Designing a minibinder against ThiS

A lone glutamate stands among the mostly nonpolar strand residues of the binding site on ThiS, a thiamine biosynthesis protein from Chloroflexota. No binder here has been made or tested; all structures and binding effects are predictions.

Target sequence: MPITIIVNGEEKSLNSSCTVSDFLTGLGLGDRKAIAVALNGTVVPRDQYDCTSIGNEDTLEIVRAIGGGF

Starting binder, 79 residues: SEEEEEEAEEEYLSIVSQLKGMSPKLAIRLAIELARNYPKYRGIILKIIRLYLEENGLGLEDLSKEDQEALAEAAAELQ

Backbone model:
């Protein structure tokens, strides 16, 4: 059930697969507008966060702006 | 204002640092998406993309048509 993913070059363990939306919420980034996400080298548009699943051995790249909430 | 200029410089440095270590094409794709999602800083993000193209010996023609269209859209929205 636990999975391992790579996030910005670092290994992370998750209890199970989840959506990009769930993952970002767990990091405190769920409502952040100034963010960009790629899954396995492919950009995930914001309107697909809820329907994009993260599975075992996936690679996630996340970039965010400091003042992103404004 | 001087405070706004400092915030813009901090954003530039932060974004460059986060993109470091990624392949140039992935870095450019993420920067384009960030510019789409955060219009306030599109100018500095486009500057970062230009830097990445120059440092890697790339021109716009080396990007996919999709990426080229996304850049043109982001640049137009600065007006």
């Amino acid at each position: 059930m636990p999975i391992t993913i790579i996030v910005n070059g670092e290994e992370k363990s998750l209890n199970s697969s989840c959506t990009v939306s769930d993952f970002l919420t767990g990091l405190g980034l769920g409502d952040r507008k100034a963010i960009a996400v790629a899954l396995n080298g492919t950009v995930v548009p914001r309107d697909q966060y809820d329907c994009t699943s993260i599975g075992n051995e996936d690679t996630l790249e996340i970039v965010r702006a400091i003042g992103g909430g404004f | 204002s001087e405070e706004e200029e400092e915030e813009a410089e901090e954003e530039y440095l932060s974004i460059v640092s986060q993109l470091k270590g990624m392949s140039p094409k992935l870095a450019i794709r993420l920067a384009i998406e960030l510019a789409r999602n955060y219009p306030k800083y599109r100018g500095i993000i486009l500057k970062i993309i230009r830097l990445y193209l120059e440092e890697n010996g790339l021109g716009l023609e080396d990007l996919s048509k999709e990426d080229q269209e996304a850049l043109a859209e982001a640049a137009a929205e600065l007006q």

Each mutant is made from, and compared with, the best design so far, and its mutations are dropped unless stated otherwise. Mutations are always in the binder, and the residues they contact are the target's.

Problem: Isoleucine 15 grazes target Arg64, glutamine 18 touches Val63 and hydrogen-bonds to the Arg64 backbone, and asparagine 37 bonds to the Ile35 backbone. Could you tell me whether changing isoleucine 15 to tryptophan, glutamine 18 to phenylalanine and asparagine 37 to threonine improves affinity?

Solution: No, predicted affinity drops sharply. Phe18 reaches target Asn8, Ile62 and Val63, but Trp15 and Thr37 make only glancing contact. Both backbone bonds vanish, and the added bulk probably cannot replace them.

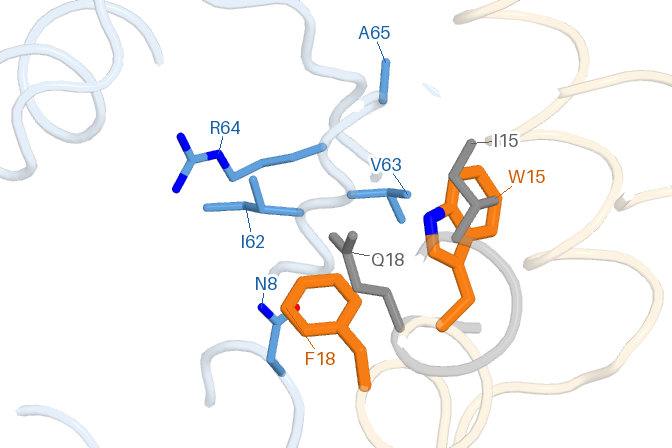
Glutamine 18 to phenylalanine and isoleucine 15 to tryptophan, with old side chains gray, new ones orange, and target residues, including Val63 and Arg64, blue. Throughout, dashed lines are the polar contacts of just the one model drawn; the text counts only contacts that most of the models share.

Problem: Leucine 19 touches target Val63, leucine 30 covers Ala36, Val37, Ala38 and Val63, leucine 34 meets Ala34 and Ile35, and asparagine 37 bonds to Ile35. Can I order leucine 19 to phenylalanine, leucine 30 to glutamine, leucine 34 to tyrosine and asparagine 37 to isoleucine without losing binding?

Solution: No, predicted binding falls steeply. No reliable complex emerges. Polar glutamine on a nonpolar patch is one plausible cause.

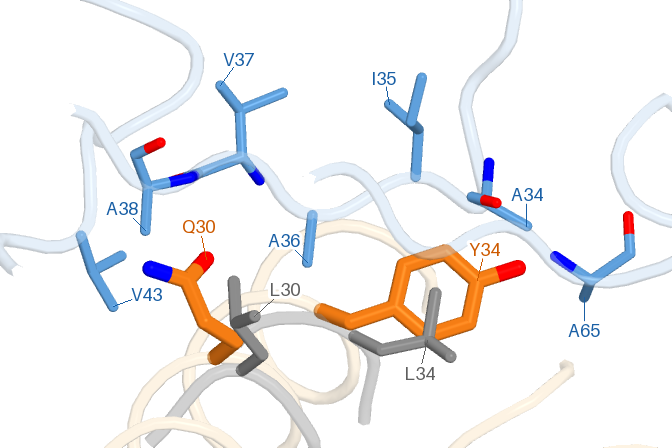
Leucine 30 to glutamine and leucine 34 to tyrosine, overlaid on the earlier pose near target Ala34 through Ala38.

Problem: Say we engineer glutamate 2 to proline, lysine 40 to tyrosine and leucine 71 to phenylalanine, all at positions without steady target contact. Gain, loss or no real change?

Solution: No real change is predicted. The new side chains also stay off the target, which probably explains it.

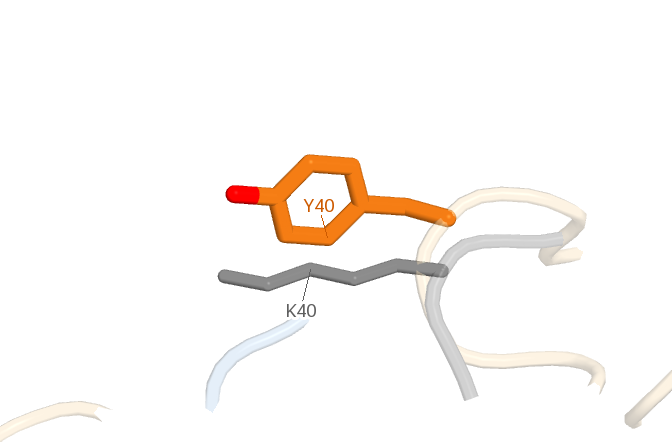
Lysine 40 to tyrosine, with no target residue close enough to draw.

Problem: Isoleucine 15 grazes target Arg64, methionine 22 touches Glu61, leucine 30 covers the nonpolar patch, and glutamate 33 meets Ala36 and Val43. Does affinity improve with isoleucine 15 to valine, methionine 22 to arginine, leucine 30 to phenylalanine and glutamate 33 to tyrosine?

Solution: No, computed affinity drops greatly. Val15 meets Val63, Arg22 forms a salt bridge with Glu61, Phe30 adds Val43 and Glu61, and Tyr33 bonds to the Arg46 backbone. Yet binder Glu11 loses its backbone bonds, so the larger residues may shift how the binder sits.

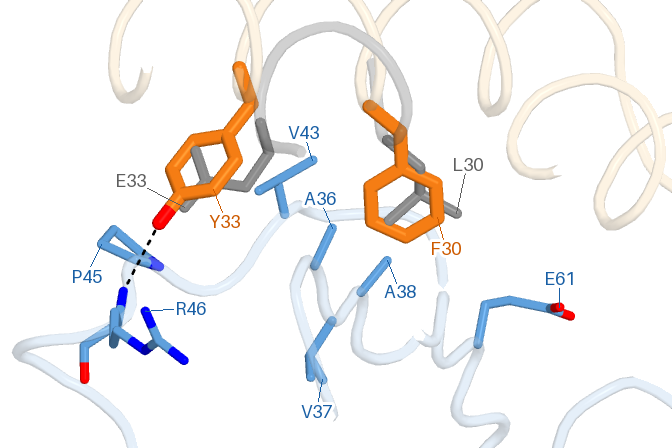
Leucine 30 to phenylalanine and glutamate 33 to tyrosine, near target Ala36, Val43 and Arg46.

Problem: Glutamate 11 bonds to the backbone of target Ile66 and Gly67, while leucines 30 and 34 cover Ala34 through Ala38. Can I safely order glutamate 11 to leucine, leucine 30 to arginine and leucine 34 to phenylalanine?

Solution: No, binding is expected to drop heavily. The binder finds no convincing placement. Leucine's side chain cannot hydrogen-bond, and burying arginine is probably costly.

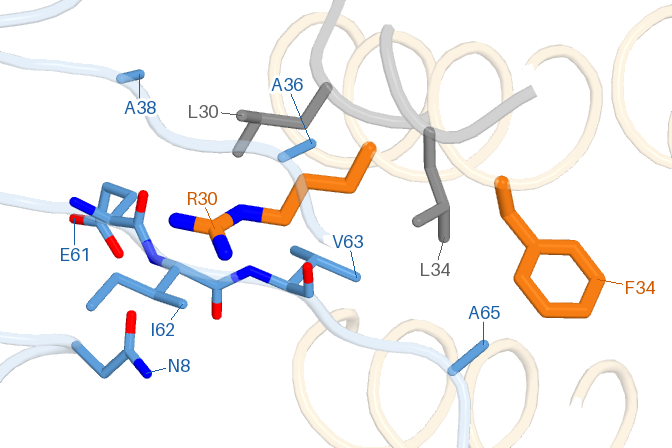
Leucine 30 to arginine and leucine 34 to phenylalanine, overlaid on the earlier pose near target Ala36, Glu61 and Val63.

Problem: Say we change leucine 30 to phenylalanine, glutamate 33 to histidine and asparagine 37 to glutamine, along the second helix where it contacts target Ile35 through Ala38 and Val43. Gain, loss or no real change?

Solution: A large predicted loss. Phe30 spreads over the patch, but His33 keeps only Val43 and Gln37 loses the Ile35 bond. That bond may need asparagine's shorter reach.

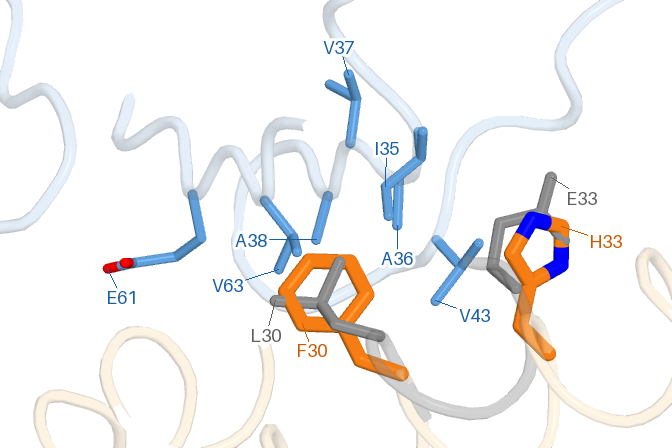
Leucine 30 to phenylalanine and glutamate 33 to histidine, near target Ala36, Val43 and Val63.

Problem: Glutamate 10 grazes target Ile66, leucine 30 covers the patch, and tyrosine 38 touches Ala34, Ala65 and Gly68 and bonds to Gly67. Could you tell me whether glutamate 10 to aspartate, leucine 30 to glutamate and tyrosine 38 to phenylalanine improve affinity?

Solution: No, predicted affinity plunges. The complex is too uncertain to read, but a buried negative charge near target Glu61 is a likely liability.

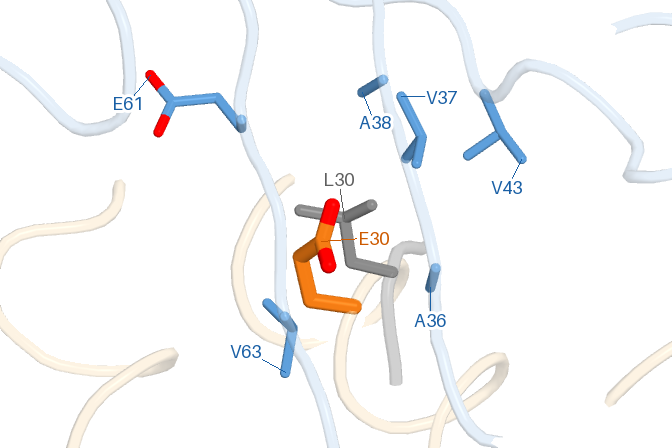
Leucine 30 to glutamate, overlaid on the earlier pose near target Ala38, Glu61 and Val63.

Problem: Leucine 30 sits on the patch, tyrosine 38 reaches from a loop to target Ala34 and the glycine-rich tail, and tyrosine 41 has no steady contact. Can I order leucine 30 to methionine, tyrosine 38 to alanine and tyrosine 41 to leucine without losing binding?

Solution: Yes, predicted binding improves, and all three mutations carry forward. Met30 keeps leucine's contacts and adds Glu61 and Ile62. Binder Ala38 retains only target Ala34, and Leu41 brushes Ala65. Flexible, nonpolar methionine may fit the strands better, though its contribution is not isolated.

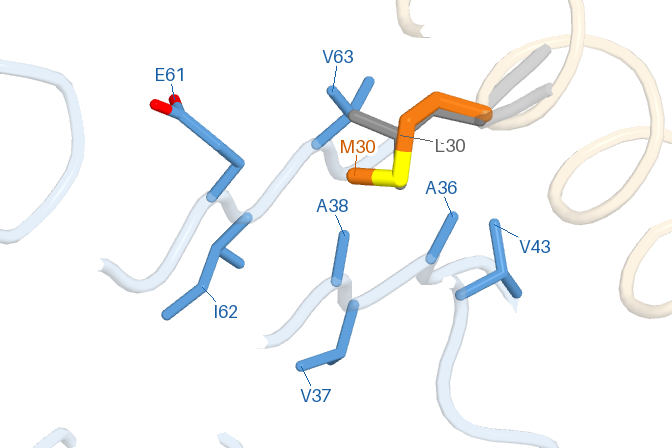
Leucine 30 to methionine, near target Ala36, Glu61, Ile62 and Val63.

Problem: Methionine 22 touches target Glu61, leucine 26 touches Gly41, and methionine 30 spans the patch. Say we engineer methionine 22 to lysine, leucine 26 to valine and methionine 30 to lysine. Gain, loss or no real change?

Solution: A large computed loss. No dependable pose remains. Lysine resembles methionine in length, so its charge is the likelier problem at position 30.

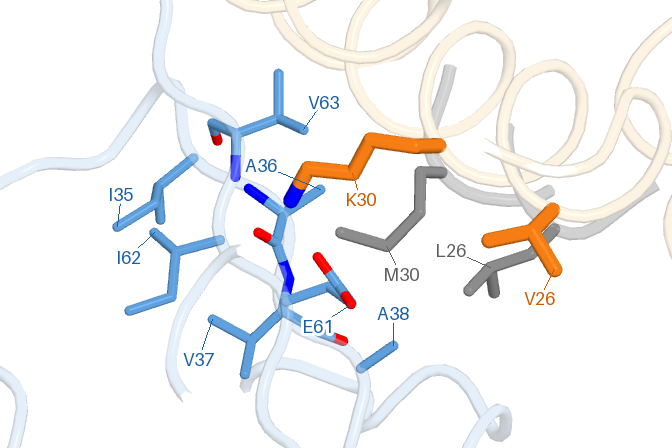
Methionine 30 to lysine and leucine 26 to valine, overlaid on the earlier pose near target Ala38, Glu61 and Val63.

Problem: Glutamate 7 touches target Phe70, leucine 19 touches Val63, glutamate 33 meets Ala36 and Val43, and leucine 41 brushes Ala65. Does affinity improve with glutamate 7 to phenylalanine, leucine 19 to methionine, glutamate 33 to lysine and leucine 41 to phenylalanine?

Solution: No, modelled affinity drops. Met19 and Lys33 keep the same partners, and both phenylalanines reach Gly67. The contacts do not explain the loss, though Lys33 might repel target Arg46.

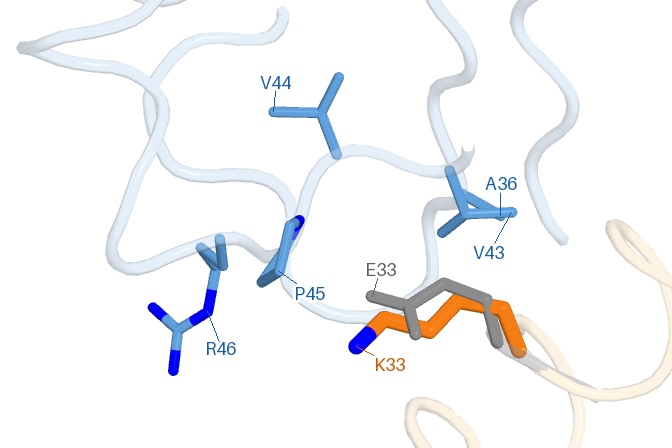
Glutamate 33 to lysine, near target Ala36, Val43 and Arg46.

Problem: Glutamate 7 touches target Phe70, glutamate 10 grazes Ile66, and methionine 30 spans the patch. Can I safely order glutamate 7 to tyrosine, glutamate 10 to leucine and methionine 30 to phenylalanine?

Solution: No, binding is predicted to drop. Tyr7 bonds to the Gly67 backbone, but Phe30 misses Ile62, and binder Met22 and Leu26 lose their contacts. The rigid ring may prop that region away.

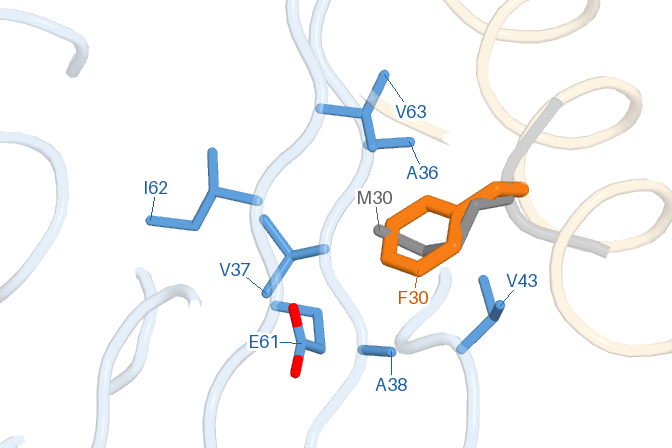
Methionine 30 to phenylalanine, near target Ala38, Ile62 and Val63.

Problem: Glutamate 11 bonds to target Ile66 and Gly67, leucine 26 touches Gly41, and leucine 41 brushes Ala65. Say we engineer glutamate 11 to alanine, leucine 26 to phenylalanine and leucine 41 to glutamate. Gain, loss or no real change?

Solution: No real change in predicted binding. Ala11 gives up both bonds, while Phe26 adds target Ala38 and Glu61, and Glu41 rests against Ala65. The gains may offset the losses.

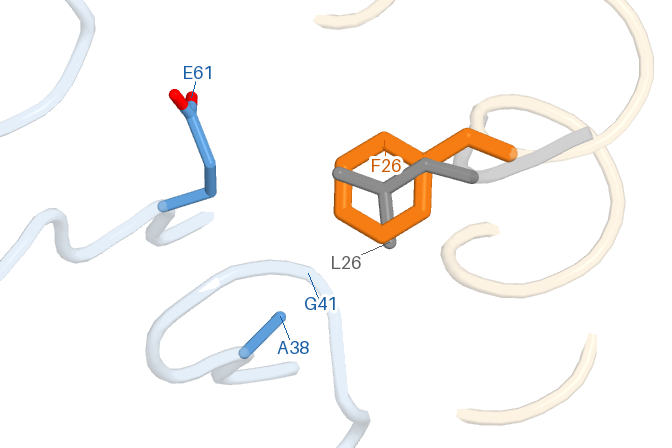
Leucine 26 to phenylalanine, near target Ala38, Gly41 and Glu61.

Problem: Arginine 29 skims target Gly41 and Val43, while alanines 35 and 74 have no steady contact. Could you tell me whether arginine 29 to glutamate, alanine 35 to threonine and alanine 74 to valine improve affinity?

Solution: No, predicted affinity is steady. Glu29 only skims Val43 and the others stay clear, so even the charge reversal seems too peripheral to matter.

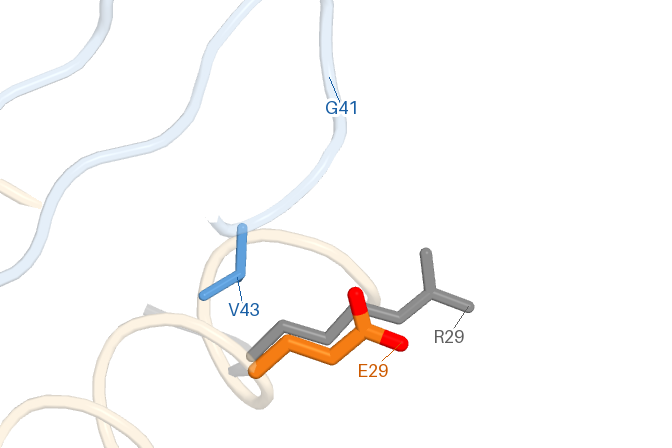
Arginine 29 to glutamate, near target Gly41 and Val43.

Problem: Glutamate 10 grazes target Ile66, leucine 34 meets Ala34 and Ile35, and leucine 41 brushes Ala65. Can I order glutamate 10 to aspartate, leucine 34 to isoleucine and leucine 41 to glycine without losing binding?

Solution: No, binding is expected to drop. Ile34 adds Ala36 and Val63, Asp10 loses contact, and Gly41 grazes Phe70. All three replacements favor helices less, which may outweigh the extra packing.

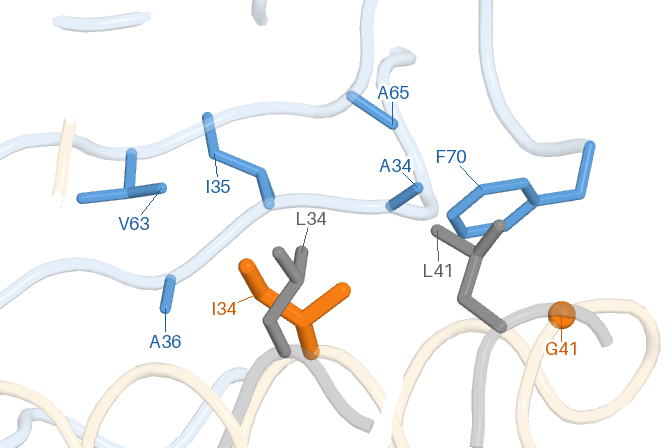
Leucine 34 to isoleucine and leucine 41 to glycine, near target Ile35, Val63 and Phe70.

Problem: Glutamates 7, 10 and 11 lie along the target's tail, and leucine 34 meets Ala34 and Ile35. Say we engineer glutamate 7 to isoleucine, glutamate 10 to isoleucine, glutamate 11 to asparagine and leucine 34 to tryptophan. Gain, loss or no real change?

Solution: A predicted loss. Trp34 bonds to the Ala34 backbone and reaches Val63 and Arg64, but Asn11 loses the tail bonds, Ile7 leaves Phe70, and Met30 leaves Ile62. A looser tail and crowding may both contribute.

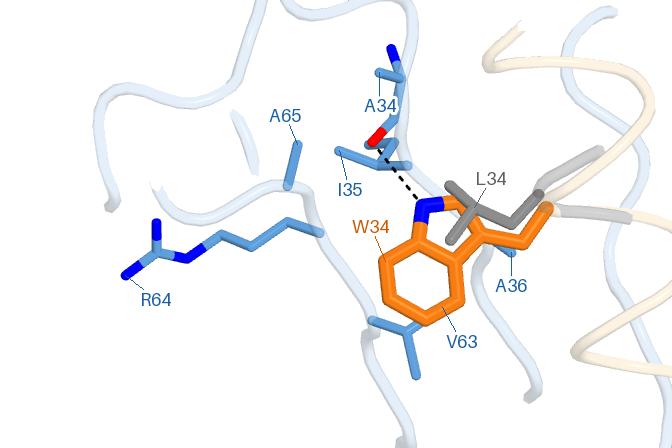
Leucine 34 to tryptophan, near target Ala34, Val63 and Arg64.

Problem: Does affinity improve with isoleucine 32 to leucine, lysine 40 to tyrosine and leucine 71 to phenylalanine, where no old residue steadily touches the target?

Solution: Yes, predicted affinity improves, and all three carry forward. Tyr40 lies against target Gly68 and bonds to its backbone. It makes no such contact in the earlier mutant with Tyr40 and Phe71, so removing binder tyrosines 38 and 41 may have opened room. Leu32 could also contribute.

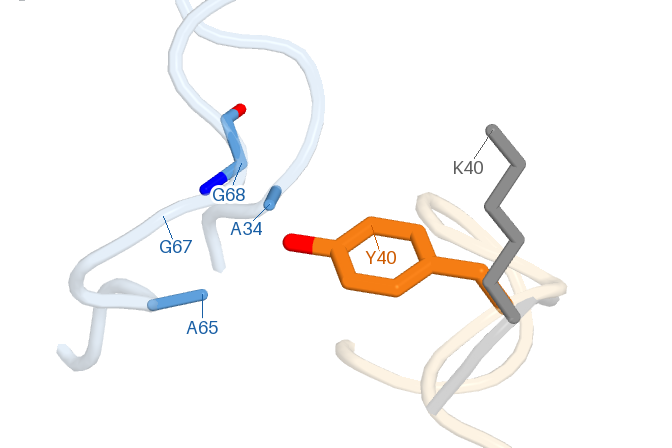
Lysine 40 to tyrosine, near target Gly67 and Gly68.

Problem: Glutamate 10 grazes target Ile66, leucine 34 meets Ala34 and Ile35, and alanine 38 touches Ala34. Can I safely order glutamate 10 to arginine, leucine 34 to phenylalanine and alanine 38 to phenylalanine?

Solution: No, computed binding drops sharply. Arg10 still grazes Ile66, Phe34 adds Ala36, Val63 and Arg64, and Phe38 reaches Arg46. However, binder Met30 leaves Ile62 and Asn37 loses its bond, suggesting that the rings displace the second helix.

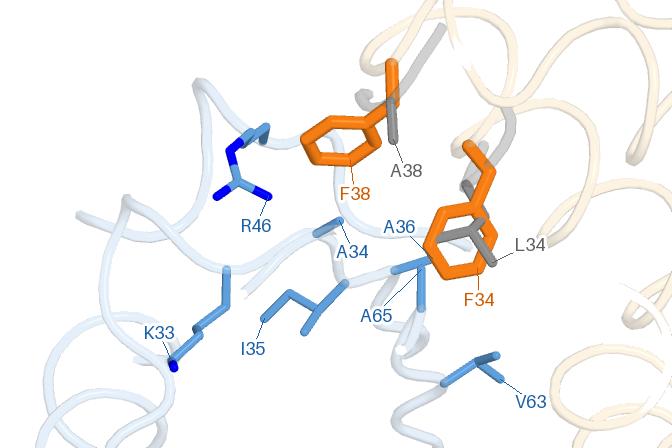
Leucine 34 to phenylalanine and alanine 38 to phenylalanine, near target Ala34, Ile35 and Arg46.

Problem: Say we engineer glutamate 2 to proline, glutamate 54 to arginine, alanine 75 to valine and glutamate 77 to leucine, all at helix positions without steady target contact. Gain, loss or no real change?

Solution: A predicted gain, and all four carry forward. None engages the target, so contacts do not explain it. An effect on the binder's own fold is possible.

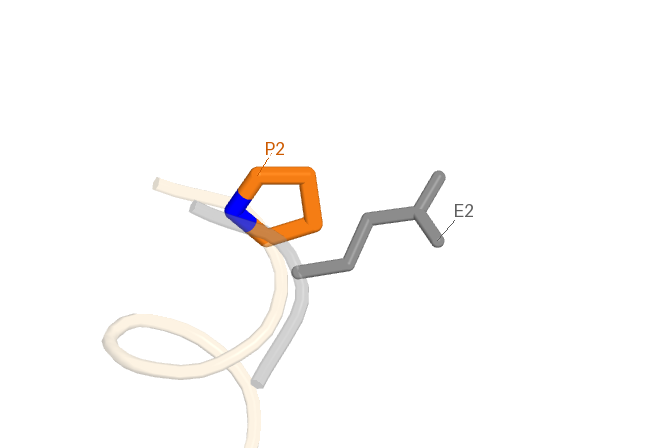
Glutamate 2 to proline, with no target residue close enough to draw.

Problem: Serine 14 touches target Ile66, leucine 19 touches Val63, and arginine 29 skims Val43. Could you tell me whether serine 14 to valine, leucine 19 to lysine and arginine 29 to methionine improve affinity?

Solution: No, predicted affinity falls greatly. Lys19 and Met29 keep their partners, but Val14 leaves Ile66, binder Glu11 loses its Ile66 bond, and Gln18 leaves Val63. A charge beside nonpolar Val63 may unsettle the first helix.

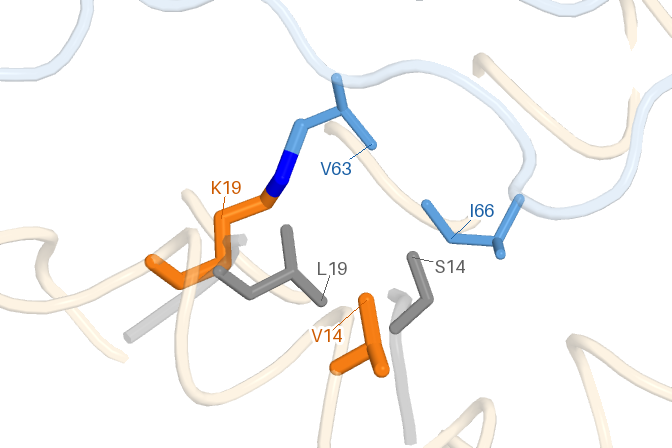
Leucine 19 to lysine and serine 14 to valine, near target Val63 and Ile66.

The best design overall carries Pro2, Met30, Leu32, Ala38, Tyr40, Leu41, Arg54, Phe71, Val75 and Leu77. It is predicted to bind far better than the start, with a confidently modelled interface.

Final sequence: SPEEEEEAEEEYLSIVSQLKGMSPKLAIRMALELARNAPYLRGIILKIIRLYLRENGLGLEDLSKEDQEAFAEAVALLQ

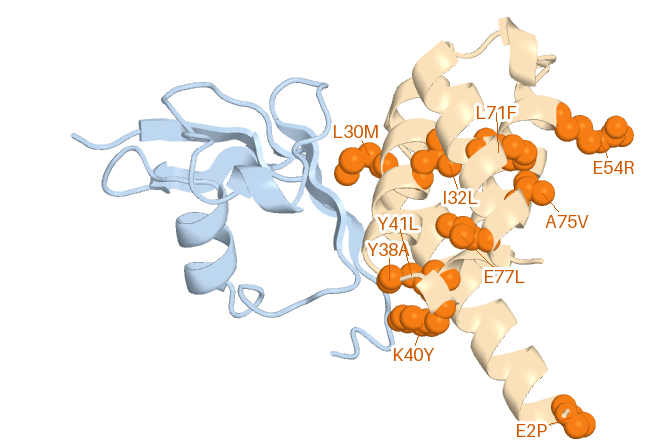
The final complex, with the target pale blue, the binder pale orange, and side chains that differ from the start as orange spheres.

The predictions favor a flexible, nonpolar side chain at binder position 30, with methionine covering target Ala36 through Ala38, Glu61 and Val63. Around it they favor Leu19 against Val63, Met22 against Glu61, a nonpolar residue 26 against Gly41, Glu33 against Ala36 and Val43, and Leu34 and a small residue 38 against Ala34. Binder Glu11, Gln18 and Asn37 supply hydrogen bonds to the target backbone, although one mutant loses those of Glu11 at no net cost. Ser14 rests against Ile66. Tyr40 may help, but its Gly68 bond is not among the final design's contacts.

The predictions disfavor polar, charged or aromatic residues at position 30, aromatic or beta-branched residues at 34, lysine at 19, and trading backbone bonds for bulk. Because the mutations come in groups, these are inferences, but extra contacts repeatedly fail to improve predicted binding when existing ones are disturbed.